Substitutions in a minibinder against a universal stress protein

Target, a universal stress protein from Nitrososphaerota: MKQKTSPKILVAIDESEYSRRAFQYACMIALNKELPLQIVNVIEEHATVGRSILRELENSSKQILHKYQARAKLLGVASVSTVQSKGNPAEEILKIANIKNIDTVVVGSRGRYTTSKDILLGSNSYKLVHYSKCTVIVVR

Starting minibinder: MTEEEREERARRMRREAKVYRRVFGLDDPDISPETLRRILKRIRRLGDVQVAYRDEDGELQIPPPPRELKAELLDGLSPEEVRDIWRSDD

Backbone model:
């Protein structure tokens, strides 16, 4: 019987404060479970953006991915990889979560409280929660 | 609330706390109480999370946030250790 590779913790980041908190949770889980961490940033692709604007977005994405990867390594996460994707954030994250060997997806959300104890999810968080095959953690 | 309802709620909360322990990697039987306390203090300070997972039947489950399960997450700690973790002014 072939031994399968270990699953990864996947965290989605952008430049928001909510991503910083999501990243902290993802690192904690990766350390506790002794699992690799994969950090994804999804560039929202718009048909009308020009090549110079897209290149700037790609460079910004590389910089933020590099910063988070370095920090995860400093925290002691043994294996850290990054992925840059283009498209709809929820759809791209779901592709990774449902096709690759992912243990848990961690995302940040601005989320709002509701009067019925339900947490109002944005459209991306809703899609992740309802269509992911693996565990999803939404960090507020 | 009846005693039967209170007992059922307690059973549910213990089940949900076990899910959180598994999701956060805190269900290692060899984990020291000191390590567990440190991690739980960190979870308390990192704010609210919502966990969604598929049970063995494929059904979506969304337990309450971890801060609502403090006693259940701390199963096995002494009352003094619990107070030390949740003391807000320390």
């Amino acid at each position: 019987m072939k031994q399968k590779t270990s699953p990864k913790i996947l965290v989605a980041i952008d430049e928001s404060e909510y991503s910083r908190r999501a990243f902290q949770y993802a690192c904690m889980i990766a350390l506790n479970k002794e699992l690799p961490l994969q950090i994804v940033n999804v560039i929202e692709e718009h048909a009308t953006v020009g090549r110079s604007i897209l290149r700037e977005l790609e460079n910004s994405s590389k910089q933020i991915l590099h910063k988070y990867q370095a920090r995860a390594k400093l925290l002691g996460v043994a294996s850290v990889s990054t992925v840059q994707s283009k498209g709809n954030p929820a759809e791209e994250i779901l592709k990774i979560a449902n096709i690759k060997n992912i243990d848990t997806v961690v995302v940040g959300s601005r989320g709002r409280y509701t009067t019925s104890k339900d947490i109002l999810l944005g459209s991306n968080s809703y899609k992740l929660v309802h269509y992911s095959k693996c565990t999803v953690i939404v960090v507020r | 609330m009846t005693e039967e309802e209170r007992e059922e709620r307690a059973r549910r909360m213990r089940r949900e706390a076990k899910v959180y322990r598994r999701v956060f990697g805190l269900d290692d039987p060899d984990i020291s109480p000191e390590t567990l306390r440190r991690i739980l203090k960190r979870i308390r300070r990192l704010g609210d999370v919502q966990v969604a997972y598929r049970d063995e039947d494929g059904e979506l489950q969304i337990p309450p946030p971890p801060r609502e399960l403090k006693a259940e997450l701390l199963d096995g700690l002494s009352p003094e250790e619990v107070r030390d973790i949740w003391r807000s002014d320390d």

All structures and effects on binding described here were computed, and none was measured in an experiment.

Trial 1. R9L+R67E was superior to the starting design by the score and became the template. Neither binder position, 9 in helix 1 or 67 in helix 3, touched the target consistently before or after, and binder F24 lost its packing against target M28. The contacts did not explain the gain.

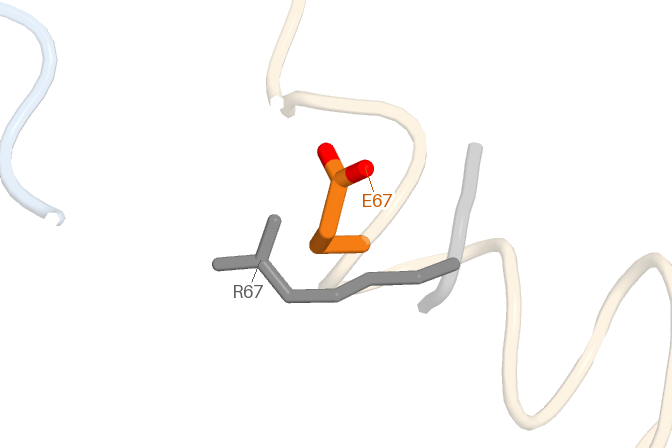
R67E, with no target residue near enough to draw; close-ups show old side chains in gray, new ones in orange and target residues in blue. In every panel, a dashed line is a polar contact in that particular model; the description keeps to bonds found in a majority of the models.

Trial 2. I43L+P66E was predicted to bind more weakly than the template and was dropped. In helix 2, binder I43 had rested against target M28 and made a backbone hydrogen bond to target Y25, whereas leucine only packed against Y25. Binder E66 in helix 3 grazed target S116, and binder F24 gained contacts with target M28 and I137. The losses at position 43 may have outweighed these additions.

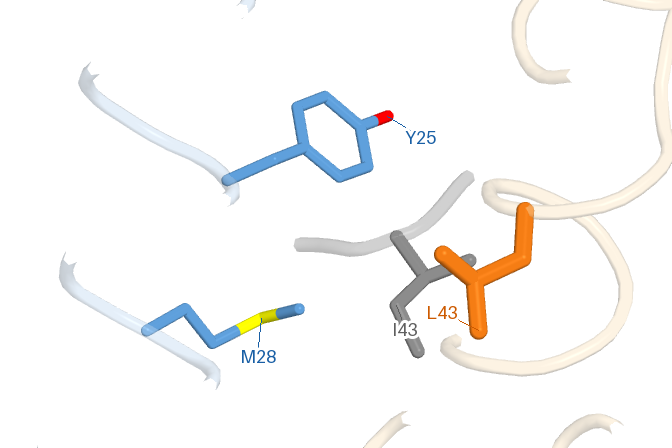
I43L beside target Y25 and M28.

Trial 3. D48N+L60M was inferior by the score, so the template stood. In the loop before strand 1, binder N48 kept the main-chain hydrogen bond to target R140 and added packing there, but lacked the negative charge that could complement an arginine. On strand 2, binder L60 had touched target V129 and H130, while methionine reached only V129. Either change could have been responsible.

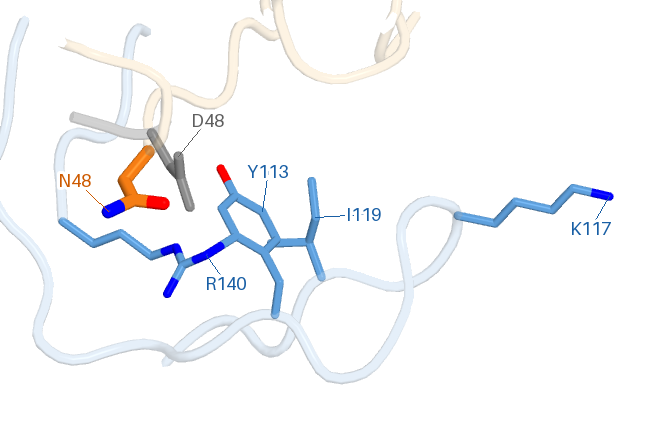
D48N with target Y113, K117, I119 and R140.

Trial 4. V49M+A52G was predicted to bind far more weakly and was discarded. On binder strand 1, V49 had sat among target Y25, I137 and V139, while A52 touched target V129 and paired its backbone with target V136. The variant could not be placed reliably, leaving its contacts unknown. Losing a strand-favoring valine and adding a flexible glycine may have loosened the strand.

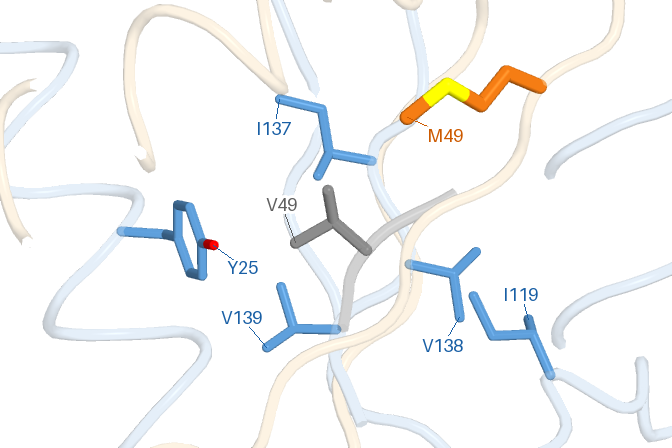
V49M laid onto the template's pose, near target Y25, I137 and V139.

Trial 5. Y53W+L60Y was far inferior by the score and was not kept. Binder Y53 on strand 1 had lain against target T135, and binder L60 against target V129 and H130. No dependable arrangement emerged for the variant. Both substitutions added bulk, so crowding was a possible cause.

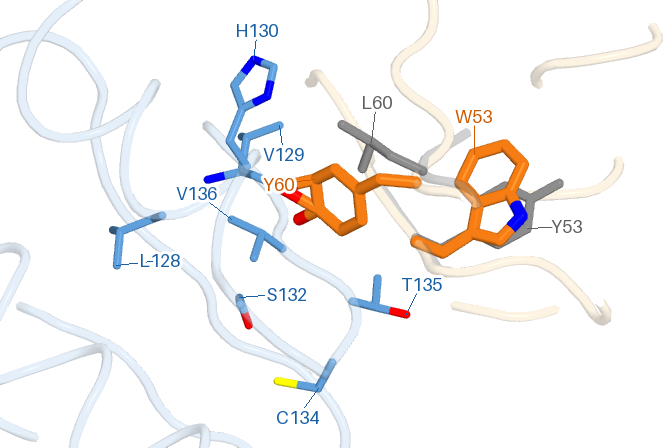
Y53W+L60Y with target V129, H130, T135 and their neighbors.

Trial 6. I39A+Q50M was predicted to bind more tightly and became the template. On strand 1, binder M50 retained glutamine's contact with target I119 and its main-chain bond to target V138, and added packing against target L121, V129 and V138. A flexible, nonpolar side chain probably suited this hydrophobic patch better than an amide. In helix 2, I39A removed a contact with target M28, which binder F24 now touched again, and binder D48 gained a salt bridge to target R140. Neither substitution was tested alone.

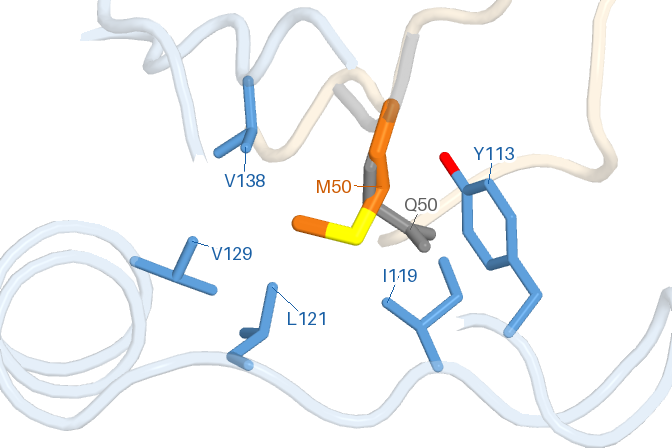
Q50M among target Y113, I119, L121, V129 and V138.

Trial 7. L60S+E68N was inferior to the template by the score and was set aside. Binder S60 exchanged leucine's packing against target V129 and H130 for a hydrogen bond to the V129 backbone, and binder I62 picked up a contact with that valine. In helix 3, E68N removed a hydrogen bond to target S116. The new interactions apparently did not repay the losses.

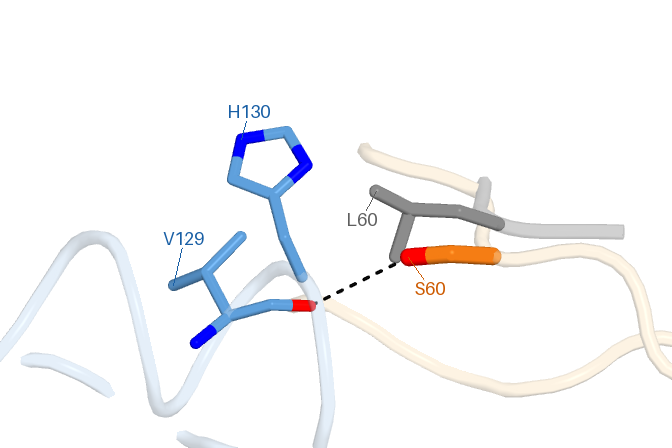
L60S beside target V129 and H130.

Trial 8. V23S+A52L was predicted to bind much more weakly, leaving the template unchanged. In helix 1, binder V23 had packed against target T135 and I137, but serine only brushed these and target I29 and K33. Binder L52 kept alanine's interactions and added packing with target V136 and V138. Meanwhile, binder D48 lost its salt bridge and packing with target R140, and binder V49 lost target I137. Serine probably covered the surface poorly, and leucine may have disturbed the seating of the strand.

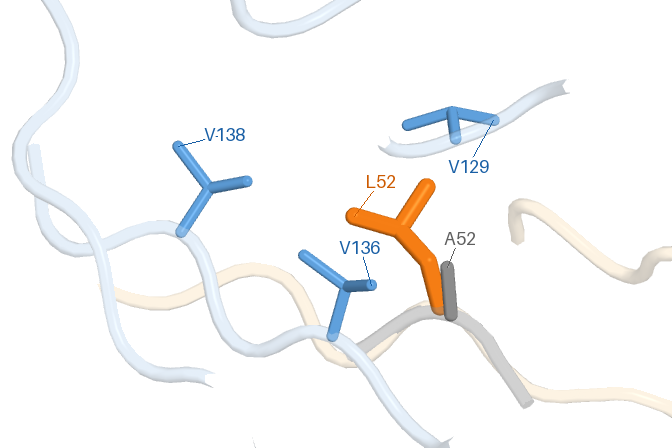
A52L with target V129, V136 and V138.

Trial 9. L26S+Y53I proved far inferior by the score and was discarded. Binder L26, in the loop after helix 1, had only skimmed target N32, while binder Y53 had rested on target T135. The modelled complex was too uncertain to assign new contacts. Loss of the aromatic ring, or of the leucine's possible support for the binder's fold, could have contributed.

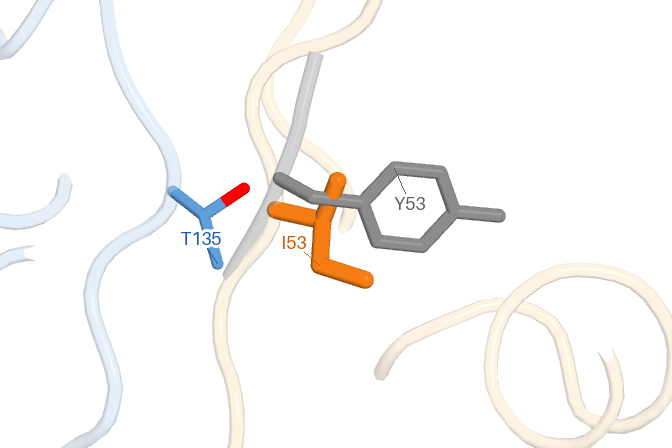
Y53I next to target T135.

Trial 10. With G25Q+D48Y, the binder was predicted to bind far more weakly, and the template was retained. Binder D48 had engaged target R140 through a main-chain bond, packing and a salt bridge, the last of which tyrosine could not form. Binder G25 had lightly touched target N32 and K33 from a loop that may have needed glycine's backbone freedom. Without a trustworthy placement of the variant, both explanations remained tentative.

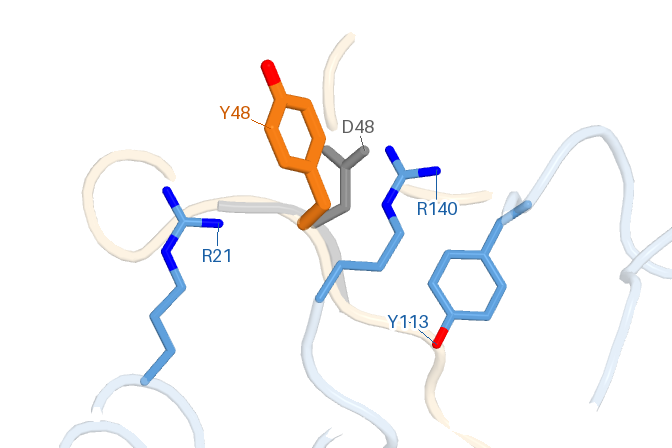
D48Y with target R21, Y113 and R140.

Trial 11. Y20F+L46E was far inferior by the score and was not carried forward. Binder loop residue L46 had packed against target Q24 and Y25, whereas glutamate found no lasting partner. In helix 1, binder F20 met target M28, a contact the tyrosine had lacked. The binder shifted: its E16 reached target N32 and its V19 reached target M28 and L31, while its R22 lost a backbone bond to target K33 and its V23 left target T135 and I137. The shift probably mattered, but either substitution could have driven it.

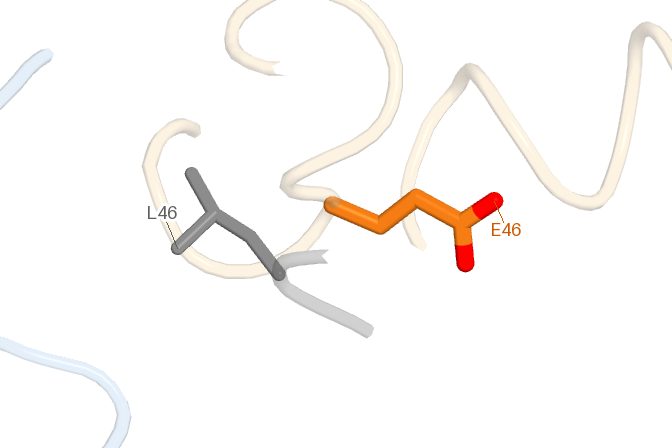
L46E with the old binder laid onto the new pose and no target residue close enough to draw.

Trial 12. V23R+G25Q was predicted to bind much more weakly and was dropped. It put a long, charged side chain where binder V23 had fitted against target T135 and I137, and again replaced the loop glycine near target N32 and K33. The variant had no reliable bound position. A poor fit for arginine, a strained loop or both were plausible.

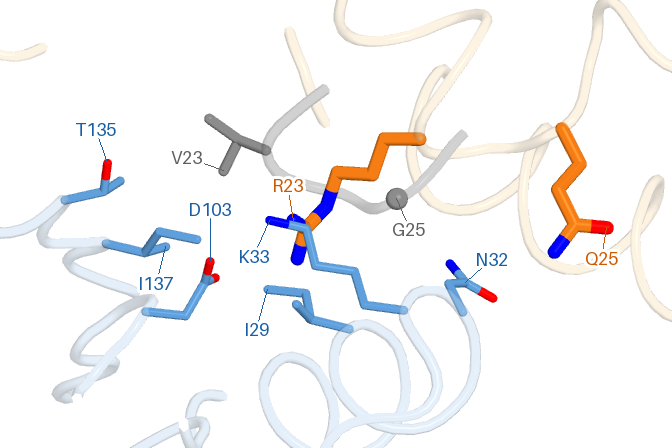
V23R+G25Q laid onto the template's pose, near target N32, K33, T135 and I137.

Trial 13. R44F+L46I was superior by the score and became the template. Binder I46 preserved leucine's packing against target Q24 and Y25 and extended it to target R21, so its different branching may have fitted this helical surface better. Binder position 44 in helix 2 made no persistent target contact as either residue, although an indirect contribution could not be excluded.

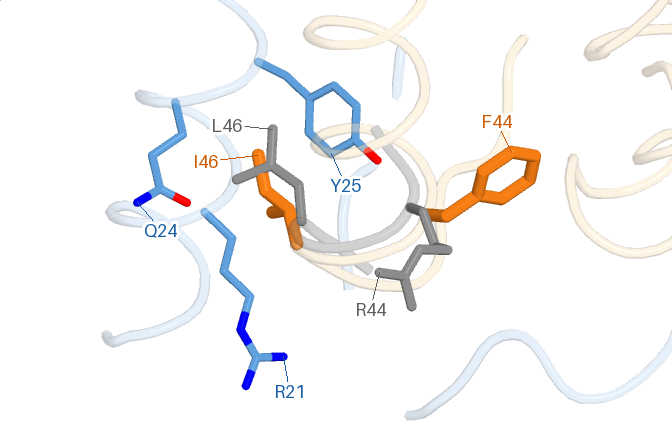
R44F+L46I with target R21, Q24 and Y25.

Trial 14. A52M+L60A was predicted to bind far more weakly than the template and was rejected. Binder M52 kept the contact with target V129 and the main-chain bond to target V136, and also packed against V136. Binder A60, however, no longer reached target V129 or H130. Binder I43 also lost its packing with target Y25, as did binder Y53 with target T135. Extra bulk at 52 apparently could not replace the leucine, and may itself have been disruptive.

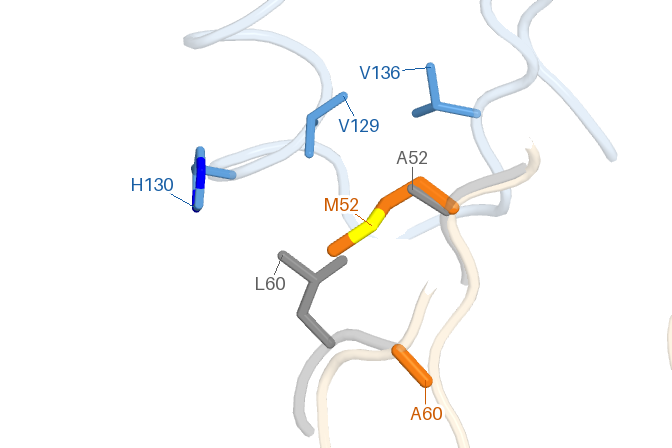
A52M+L60A beside target V129, H130 and V136.

Trial 15. P65G+E68G was inferior by the score, and the template stayed. Neither binder P65, in a loop, nor E68, in helix 3, held a stable target contact in this template, and of the replacements only G65 grazed target S116. The contacts offered little explanation, though the glycines may have made this segment too flexible.

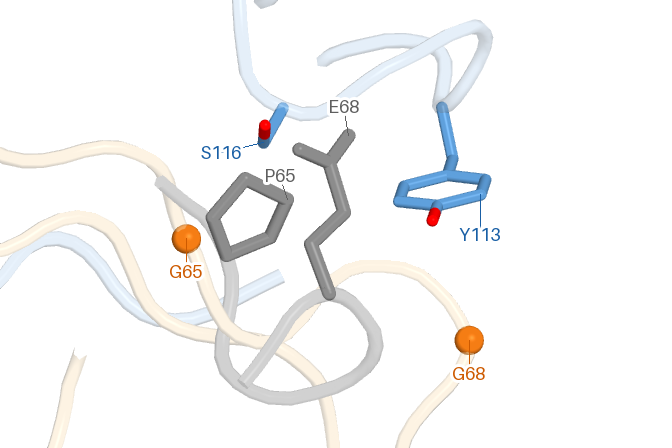
P65G+E68G near target Y113 and S116.

Trial 16. D28N+I46E was predicted to bind more tightly and became the template. Binder loop position 28, previously without a regular partner, now hydrogen-bonded to the backbone of target N32. Binder E46 traded isoleucine's packing for a salt bridge to target R21. Binder R42 took up packing and a backbone bond with target Y25, replacing interactions from binder I43 and G47. Either new polar contact could have helped. The contrast with trial 11 suggested that glutamate's effect depended on its surroundings, or that the accompanying substitutions decided the outcomes.

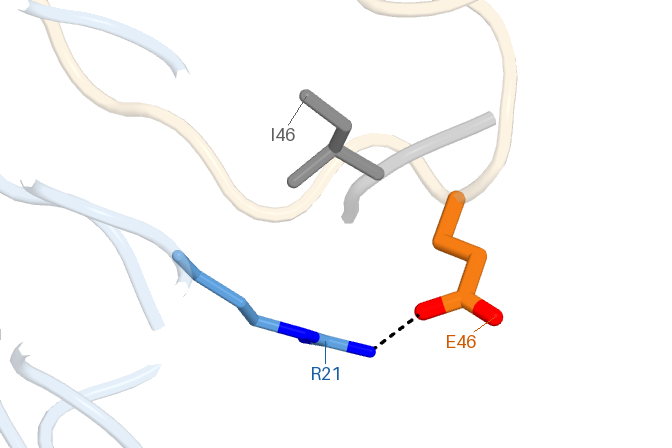
I46E and target R21, with the old binder laid onto the new pose.

Trial 17. A52G+L60F was far inferior by the score and was not adopted. Binder G52 kept the main-chain bond to target V136 but, lacking alanine's methyl group, lost target V129. Binder F60 touched target V129 and H130 as leucine had, while binder V49 lost target Y25. As in trial 4, glycine may have loosened strand 1, though phenylalanine could have shared the cost.

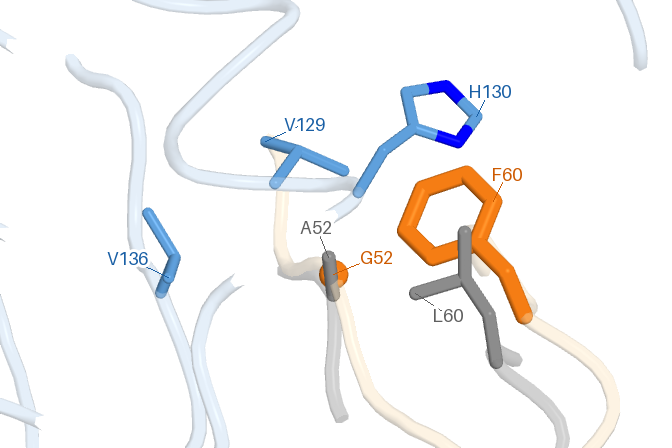
A52G+L60F with target V129, H130 and V136.

The best design was the template from trial 16, which was predicted to bind far more tightly than the start and had a confidently modelled interface. It carried R9L+D28N+I39A+R44F+L46E+Q50M+R67E.

Final sequence: MTEEEREELARRMRREAKVYRRVFGLDNPDISPETLRRALKRIFREGDVMVAYRDEDGELQIPPPPEELKAELLDGLSPEEVRDIWRSDD

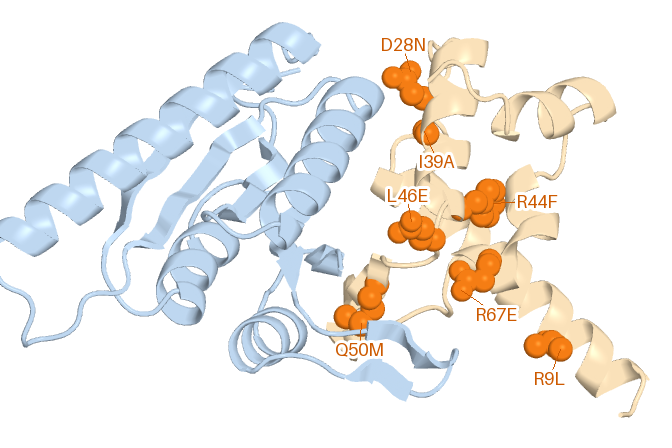
The whole final complex, with the target in pale blue, the binder in pale orange and side chains that differ from the start as orange spheres.

Against this target, the predictions favored a binder whose backbone paired with target R140, V138 and V136 through positions 48, 50 and 52. The preferred side chains were aspartate at 48, near target R21 and R140, a flexible hydrophobic methionine at 50 for the patch around target I119, L121 and V129, and a small alanine at 52. Alongside them, the best design kept aromatic Y53 on target T135 and a medium-sized aliphatic L60 on target V129 and H130.

The predictions also favored nonpolar binder V23, F24 and V49, which together covered target Y25, M28, I29 and I137, with helix 2 adding packing on Y25 and M28. Polar residues suited the loops, with binder N28 bonding to target N32 and binder E46 pairing with target R21, although isoleucine also served at 46.

The changes to avoid, by the score, were shrinking or enlarging binder A52, making V23 polar or charged, removing the charge of D48, and replacing G25, Y53 or L60. Because substitutions always came in pairs, each of these single-position preferences remained an inference.